Biochemist: The target is a bacterial N-acetyltransferase: MIHPLADVQSQKIGEGTTIWQFCVVLKNAAIGKNCNINCQVFIENKVVIGDNVTIKPGVQIWDGITVEDDVFIGPNVTFTNDLFPKSKNQNFNLKETIIKKELQ

The starting nanobody, numbered sequentially rather than by an antibody scheme, is: QVQLQESGGGLVQPGGSLRLSCAASGSLSGVVVVGWYRQAPGKQREPVAISLSSGKTIYAEPVKGRFTISRDNAQNKVYLQMNSLKPEDTAVYYCWLVDTERRSSSWGQGTQVTVSS

Folding the sequences together gives this model.
């Protein structure tokens, strides 16, 4: 489901994925199945997001980032380079891996 | 990272108008999204309006038809024209942007808008 107040320009959105209000997803991004893209998420063009990904509000995913399957990205995570994200996620203790381990 | 400073807030009676201004410390040329958010006491910050570099605008339902977002890339400013103000519009209003060249987003400091008799 794509919320009416989201701007999703990409046609490469997997089945079962929900994109919430005030998200912006640029034309060339690819998003897999069963993802939950919370409000106010920005996804640039050269981005690949896998299946079963959750992105909490306020996150930007820049060109050159690949998010693998089953990743949980907490609110306000900041990606300052393509290899080694610098943010902390308090949910690491729940066997949820922020993309840090799967980026390279 | 672009720094943002809002101005133009204040006290206004119901039915009145205000124009918020947001001054950016640098060029908006790499800025794909600009927007206004607001936070009322005891509530979560919520979106009000966004404008994309394409010219497309999106408004939250409570403000549709009353508020207009615009930007002036030559002066590095973003505006929110607020008409027909209601007590429910009382909040701190924050300017926000996403800059793909700097790979960053920025929030302003906020400006208080109070709509009251």
């Amino acid at each position: 489901m794509i919320h009416p107040l989201a701007d999703v320009q990409s046609q490469k959105i997997g089945e079962g994925t929900t994109i919430w209000q005030f998200c912006v997803v640029l034309k060339n991004a690819a998003i897999g199945k069963n993802c939950n893209i919370n409000c106010q998420v920005f996804i640039e063009n050269k981005v690949v997001i896998g299946d079963n990904v959750t992105i909490k509000p306020g996150v930007q995913i820049w060109d050159g980032i690949t998010v693998e399957d089953d990743v949980f990205i907490g609110p306000n995570v900041t990606f300052t380079n393509d290899l080694f994200p610098k943010s902390k996620n308090q949910n690491f203790n729940l066997k949820e891996t922020i993309i840090k381990k799967e980026l390279q | 990272q672009v720094q943002l400073q809002e101005s133009g807030g204040g006290l206004v009676q119901p039915g009145g108008s205000l124009r918020l201004s947001c001054a950016a410390s640098g060029s908006l040329s790499g800025v794909v999204v600009v927007g206004w958010y607001r936070q009322a006491p005891g509530k979560q910050r919520e979106p009000v309006a966004i404008s994309l570099s394409s010219g497309k605008t999106i408004y939250a339902e409570p403000v549709k038809g009353r508020f207009t977002i615009s930007r002036d890339n030559a002066q590095n400013k973003v505006y929110l024209q607020m008409n027909s103000l209601k007590p429910e519009d009382t909040a701190v209003y924050y300017c926000w942007l996403v800059d793909t060249e700097r790979r960053s987003s920025s929030w302003g400091q906020g400006t208080q808008v109070t709509v009251s008799s």

Structural biologist: All structures and binding changes here are computed predictions, unconfirmed by measurement.

Biochemist: How would you characterise the binder substitution Thr100Val?

Structural biologist: Thr100, in CDR3, rests against target Phe42 and Glu44. Predicted binding is greatly impaired. No reliable pose emerges, and since valine has nearly the same shape, threonine's hydroxyl probably matters.

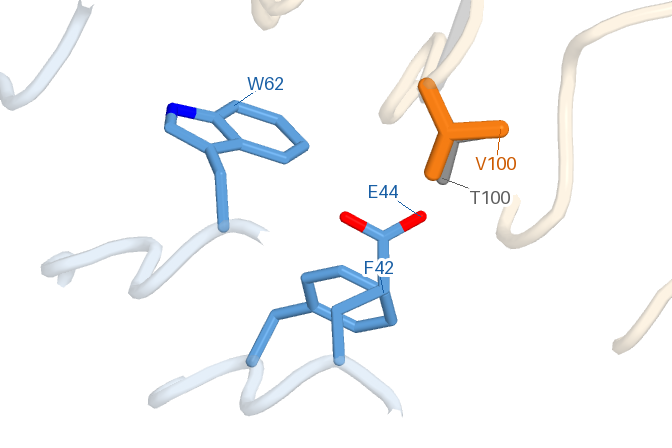
Thr100Val beside target Phe42, Glu44 and Trp62, with the old side chain gray, the new one orange and target residues blue. In every panel, a dashed line is a polar contact in that particular model; a bond that most other predictions lack is treated as absent in the text.

Biochemist: Is Val98Thr a gain, a loss or neutral?

Structural biologist: Val98, in CDR3, contacts target Phe42, Gln60 and Trp62. The prediction is a large loss. The mutant cannot be placed confidently, perhaps because a hydroxyl suits this aromatic patch poorly.

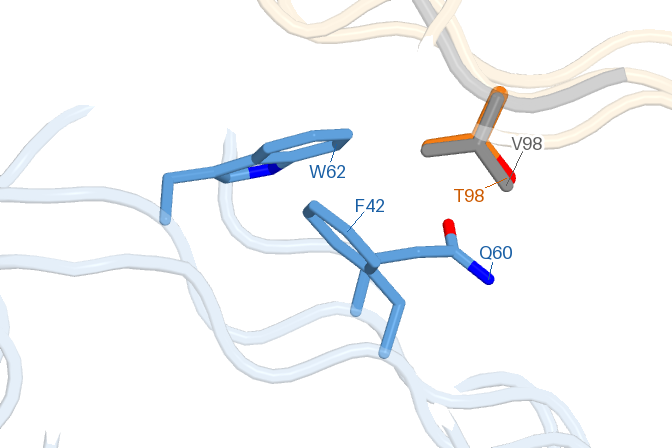
Val98Thr, overlaid on the earlier pose, with target Phe42, Gln60 and Trp62.

Biochemist: Would ordering Asp99Gly give me a better binder?

Structural biologist: Asp99, in CDR3, only grazes target Trp62. No, a far worse binder is predicted. Its pose is uncertain, which so slight a contact doesn't explain; glycine may loosen the loop.

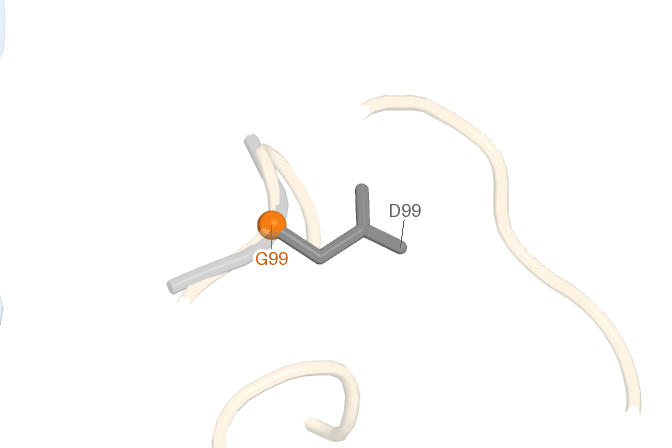
Asp99Gly, overlaid on the earlier pose, with no target residue close enough to draw.

Biochemist: Is Val33Ile a neutral change?

Structural biologist: Val33, in CDR1, sits against target Val24 and Phe42. No, it's predicted to be beneficial, and this mutant becomes the best design so far. Isoleucine keeps both partners, and its extra carbon probably fills the hydrophobic space better.

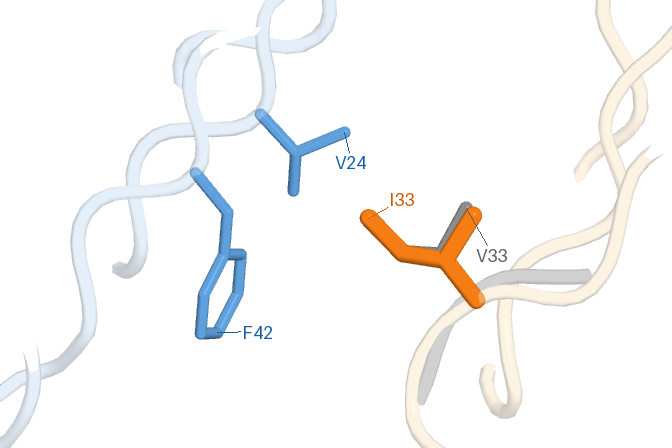
Val33Ile with target Val24 and Phe42.

Biochemist: With Ile33 carried forward, what is the outcome of Ile58Leu?

Structural biologist: Ile58, in CDR2, touches target Leu5 and Phe22. Modelled binding is essentially unchanged, so isoleucine stays. Leucine holds only Phe22, suggesting the Leu5 contact is dispensable.

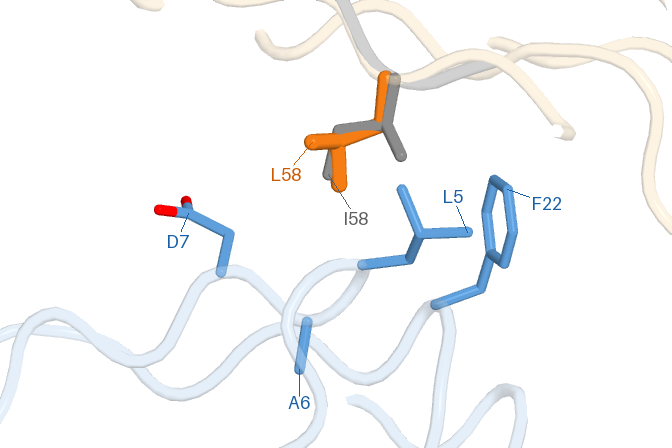
Ile58Leu with target Leu5, Ala6, Asp7 and Phe22.

Biochemist: How would you label Leu52Ile: gain, loss or neutral?

Structural biologist: Leu52, in CDR2, meets target Asp7 and Val24. It's a predicted gain, and joins Val33Ile in the best design so far. Ile52 keeps only Val24. Binder Pro47 now reaches target Gln40, binder Ile58 reaches target Ala6, and binder Lys56 trades its salt bridge with target Asp7 for a hydrogen bond to Ala6's backbone. Binder Trp96 and Val98 release target Gln40 and Gln60, respectively. The different branching may let CDR2 settle more snugly.

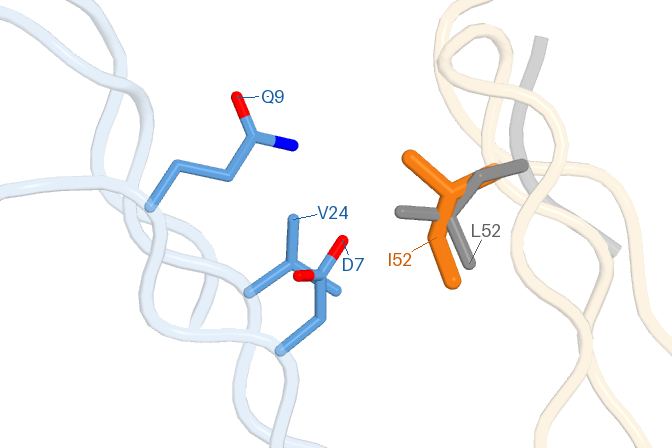
Leu52Ile with target Asp7, Gln9 and Val24.

Biochemist: Would adding Thr100Tyr give me a better binder than I have now?

Structural biologist: Thr100 lies against target Phe42 and Glu44. No, expect a far worse one. There is no convincing pose; the ring probably cannot fit where threonine does.

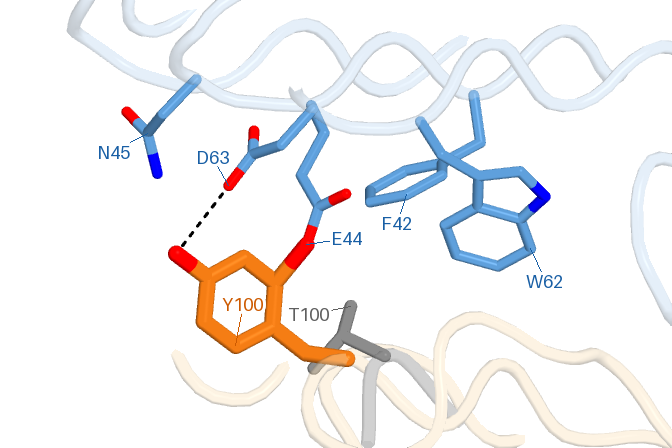
Thr100Tyr with target Phe42, Glu44, Asn45, Trp62 and Asp63.

Biochemist: Is Ser105Tyr neutral for binding?

Structural biologist: Ser105, in CDR3, now just brushes target Gln60. No, it's computed to be highly detrimental. Tyrosine leans on Gln60, but binder Lys56 and Ile58 lose target Ala6, and Lys56 regains its salt bridge to target Asp7. The bulk may nudge the nanobody out of its better seating.

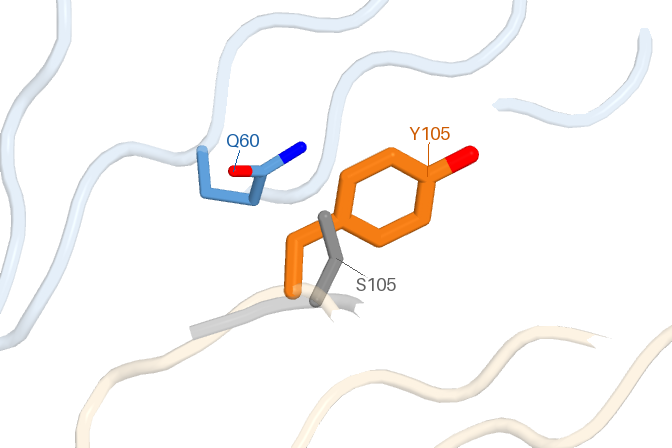
Ser105Tyr with target Gln60.

Biochemist: Characterise the outcome of Ser54Leu.

Structural biologist: Ser54, in CDR2, lightly touches target Asp7 and Gln9. Predicted binding is severely impaired. Leucine only skims Gln9, while binder Val98 regains target Gln60. These contacts don't explain the drop, though an exposed turn may prefer a small polar residue.

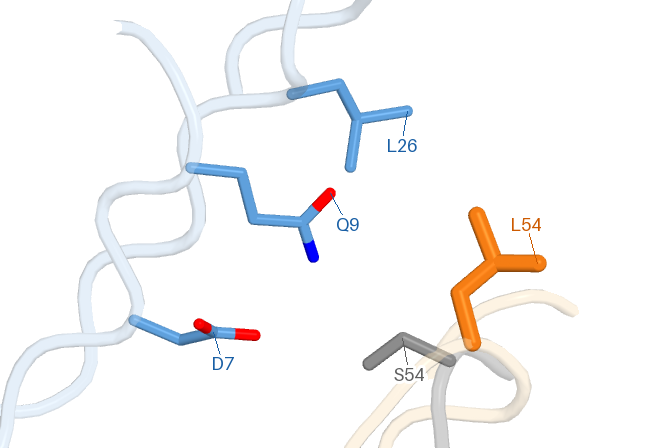
Ser54Leu with target Asp7, Gln9 and Leu26.

Biochemist: Gain, loss or neutral for Arg103Lys?

Structural biologist: Arg103, in CDR3, lies on target Trp62 and hydrogen-bonds to the backbone of target Asp63. The prediction is neutral, so arginine stays. Lysine keeps Trp62 and forms a salt bridge with target Glu44, plausibly offsetting the lost hydrogen bond.

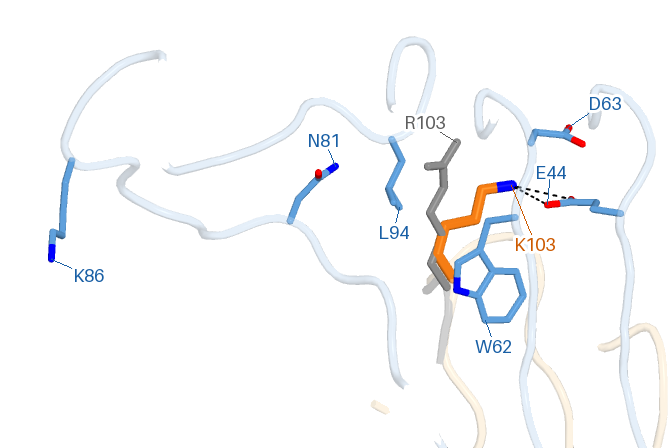
Arg103Lys with target residues including Glu44, Trp62 and Asp63.

Biochemist: Would Lys56Ser be a better binder to order?

Structural biologist: Lys56, in CDR2, rests on target Asp7 and hydrogen-bonds to the backbone of target Ala6. No, it's predicted to be worse. Serine scarcely reaches Asp7 and seems too short to make that bond.

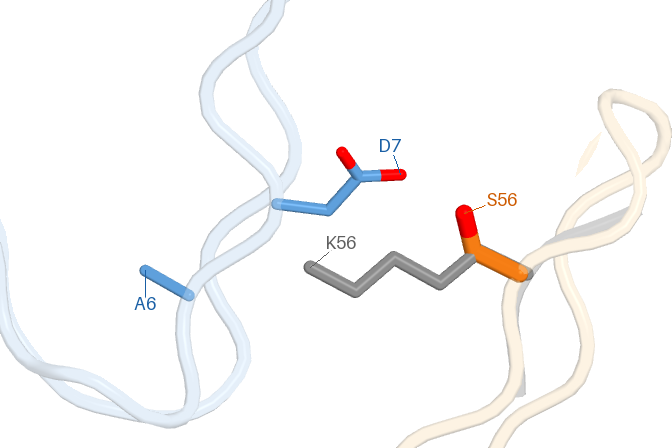
Lys56Ser with target Ala6 and Asp7.

Biochemist: Is Thr100Trp a neutral substitution?

Structural biologist: Thr100 still contacts target Phe42 and Glu44. No, it's predicted to be very detrimental. As with valine and tyrosine, no dependable pose results, suggesting this position needs both small size and polarity.

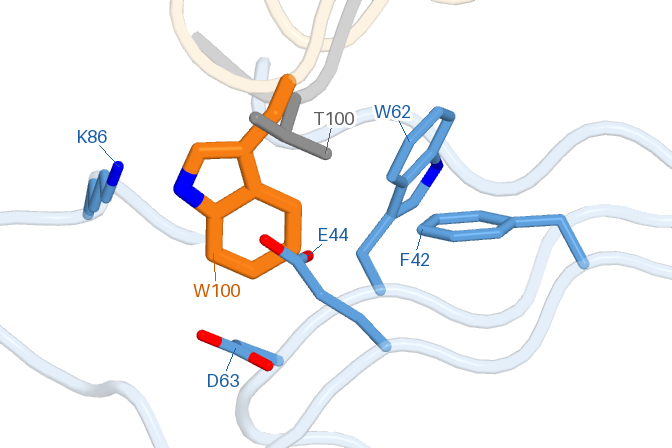
Thr100Trp, overlaid on the earlier pose, with target residues including Phe42, Glu44 and Trp62.

Biochemist: What does Glu101Gln do to binding?

Structural biologist: Glu101, in CDR3, has no consistent target contact. Computed binding is about unchanged, and glutamate stays. Glutamine finds no steady partner either, so the charge probably matters little.

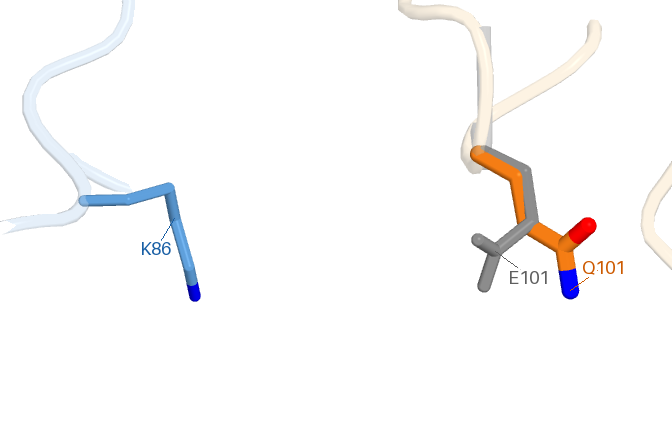
Glu101Gln with target Lys86.

Biochemist: Which label fits Arg103Thr: gain, loss or neutral?

Structural biologist: Arg103 engages the target's Trp62 and Asp63 backbone. It's a large predicted loss. Threonine makes no lasting contact, and the nanobody shifts position. Since lysine is tolerated, length, positive charge or both appear necessary.

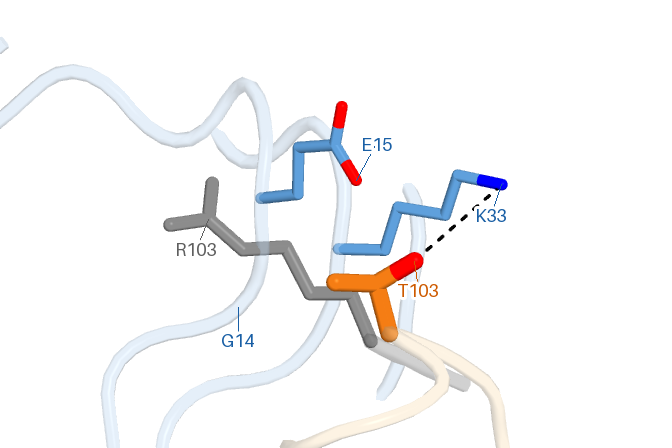
Arg103Thr, with the earlier binder overlaid on the mutant's pose, near target Gly14, Glu15 and Lys33.

Biochemist: Would ordering Ile50Leu get me a better binder?

Structural biologist: Ile50, in CDR2, presses against target Phe22. No, a roughly equivalent one is expected, so isoleucine stays. Leucine keeps Phe22, although binder Ile58 loses target Ala6. Either isomer apparently covers the ring adequately.

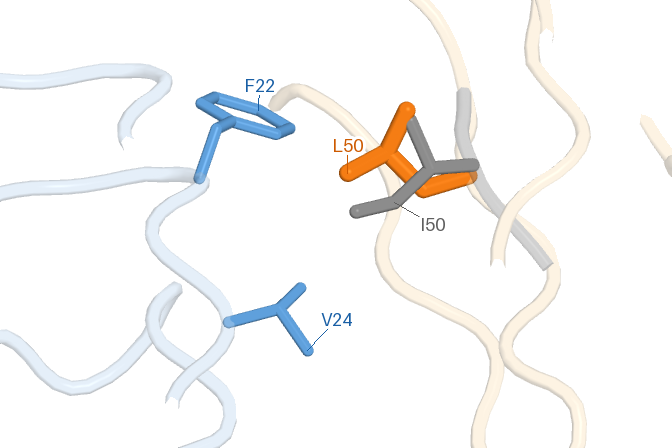
Ile50Leu with target Phe22 and Val24.

Biochemist: Is Val98Trp neutral as far as binding goes?

Structural biologist: Val98 now touches target Phe42 and Trp62. No, it's modelled as strongly detrimental. Tryptophan keeps both and adds target Gln60, while binder Lys56 forms a salt bridge with target Asp7 and binder Ala60 meets target Phe22. But binder Tyr37, Ile58 and Thr100 lose target Gln40, Ala6 and Phe42, respectively. The large ring probably gains its contacts by disturbing the wider fit.

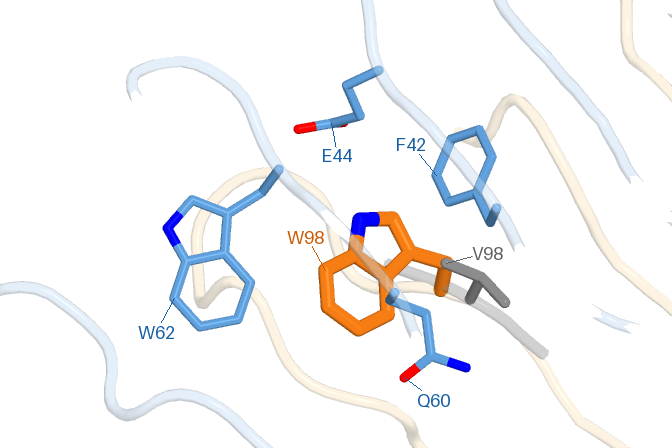
Val98Trp with target Phe42, Glu44, Gln60 and Trp62.

Biochemist: How would you characterise the Ile58Met mutant?

Structural biologist: Ile58 spans target Leu5, Ala6 and Phe22. Predicted binding is impaired. Methionine keeps those partners; binder Trp96 replaces binder Pro47 against target Gln40, and binder Val98 regains target Gln60. The contacts offer no clear cause, but methionine's flexible chain may cost more to immobilise than a branched one.

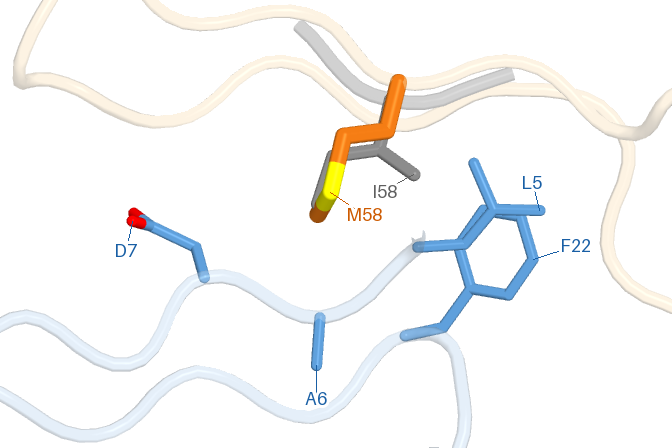
Ile58Met with target Leu5, Ala6, Asp7 and Phe22.

Biochemist: Is Val32Arg a gain, a loss or neutral?

Structural biologist: Val32, in CDR1, nestles against target Leu26 and Phe42. It's a predicted loss. Arginine touches both, but binder Lys56 swaps its hydrogen bond with target Ala6 for the salt bridge to target Asp7. A long, charged side chain probably suits this greasy patch less well.

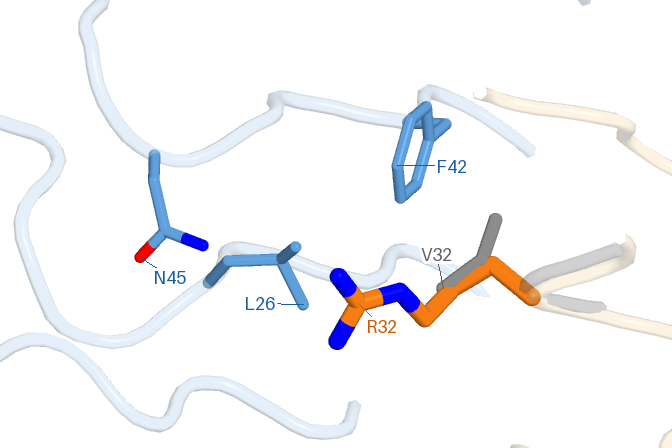
Val32Arg with target Leu26, Phe42 and Asn45.

Biochemist: Would Ser104Asn give me a better binder?

Structural biologist: Ser104, in CDR3, makes only glancing contact with target Trp62. No, a comparable one is predicted, so serine stays. Asparagine's contact is just as faint, which may be why little changes.

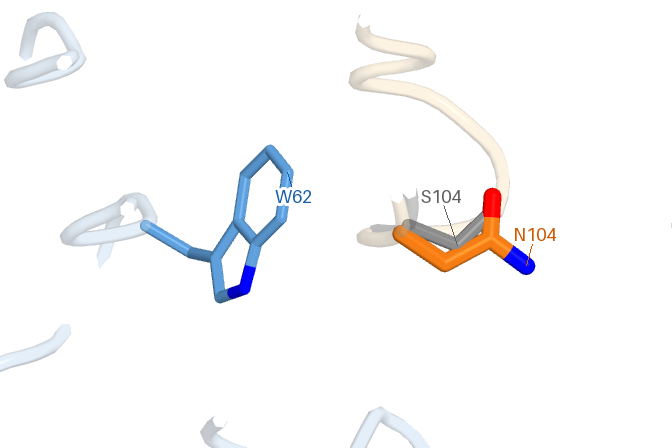
Ser104Asn with target Trp62.

Biochemist: Which design comes out best overall?

Structural biologist: Val33Ile+Leu52Ile, which has a confidently modelled interface and is predicted to bind far better than the starting nanobody: QVQLQESGGGLVQPGGSLRLSCAASGSLSGVVIVGWYRQAPGKQREPVAISISSGKTIYAEPVKGRFTISRDNAQNKVYLQMNSLKPEDTAVYYCWLVDTERRSSSWGQGTQVTVSS

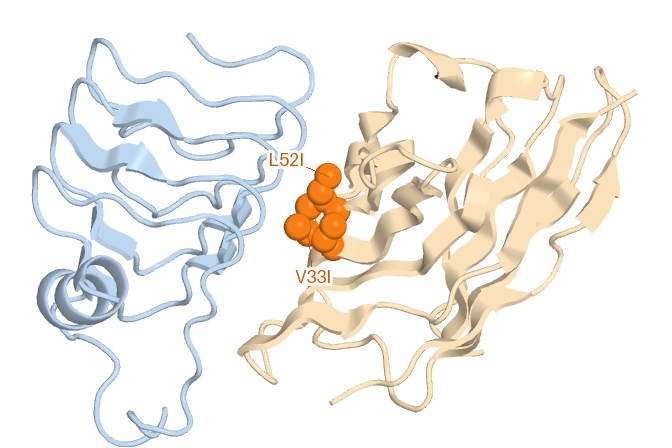
The final complex, with the target pale blue, the binder pale orange and the Val33Ile+Leu52Ile side chains as orange spheres.

Biochemist: What does this target want from a binder?

Structural biologist: The predictions favor compact, branched hydrophobic side chains over the target's Phe22, Val24, Leu26, Phe42 and Trp62. On the binder, that means valine at 32 and 98, isoleucine at 33 and 52, and isoleucine or leucine at 50 and 58. Framework Tyr37 and Pro47 add support against target Gln40.

Around that core, they favor the binder's small, polar Thr100 beside target Phe42 and Glu44, its long Lys56 reaching the backbone of target Ala6, and arginine or lysine at 103 lying on target Trp62.

They disfavor large aromatics at binder positions 98, 100 and 105, threonine at 98, valine at 100, arginine at 32, methionine at 58, and short side chains at 56 or 103. The binder's Ser54 and Asp99 also look worth keeping despite their faint contacts. Here, small adjustments of hydrophobic shape are predicted to do more for binding than bulky additions.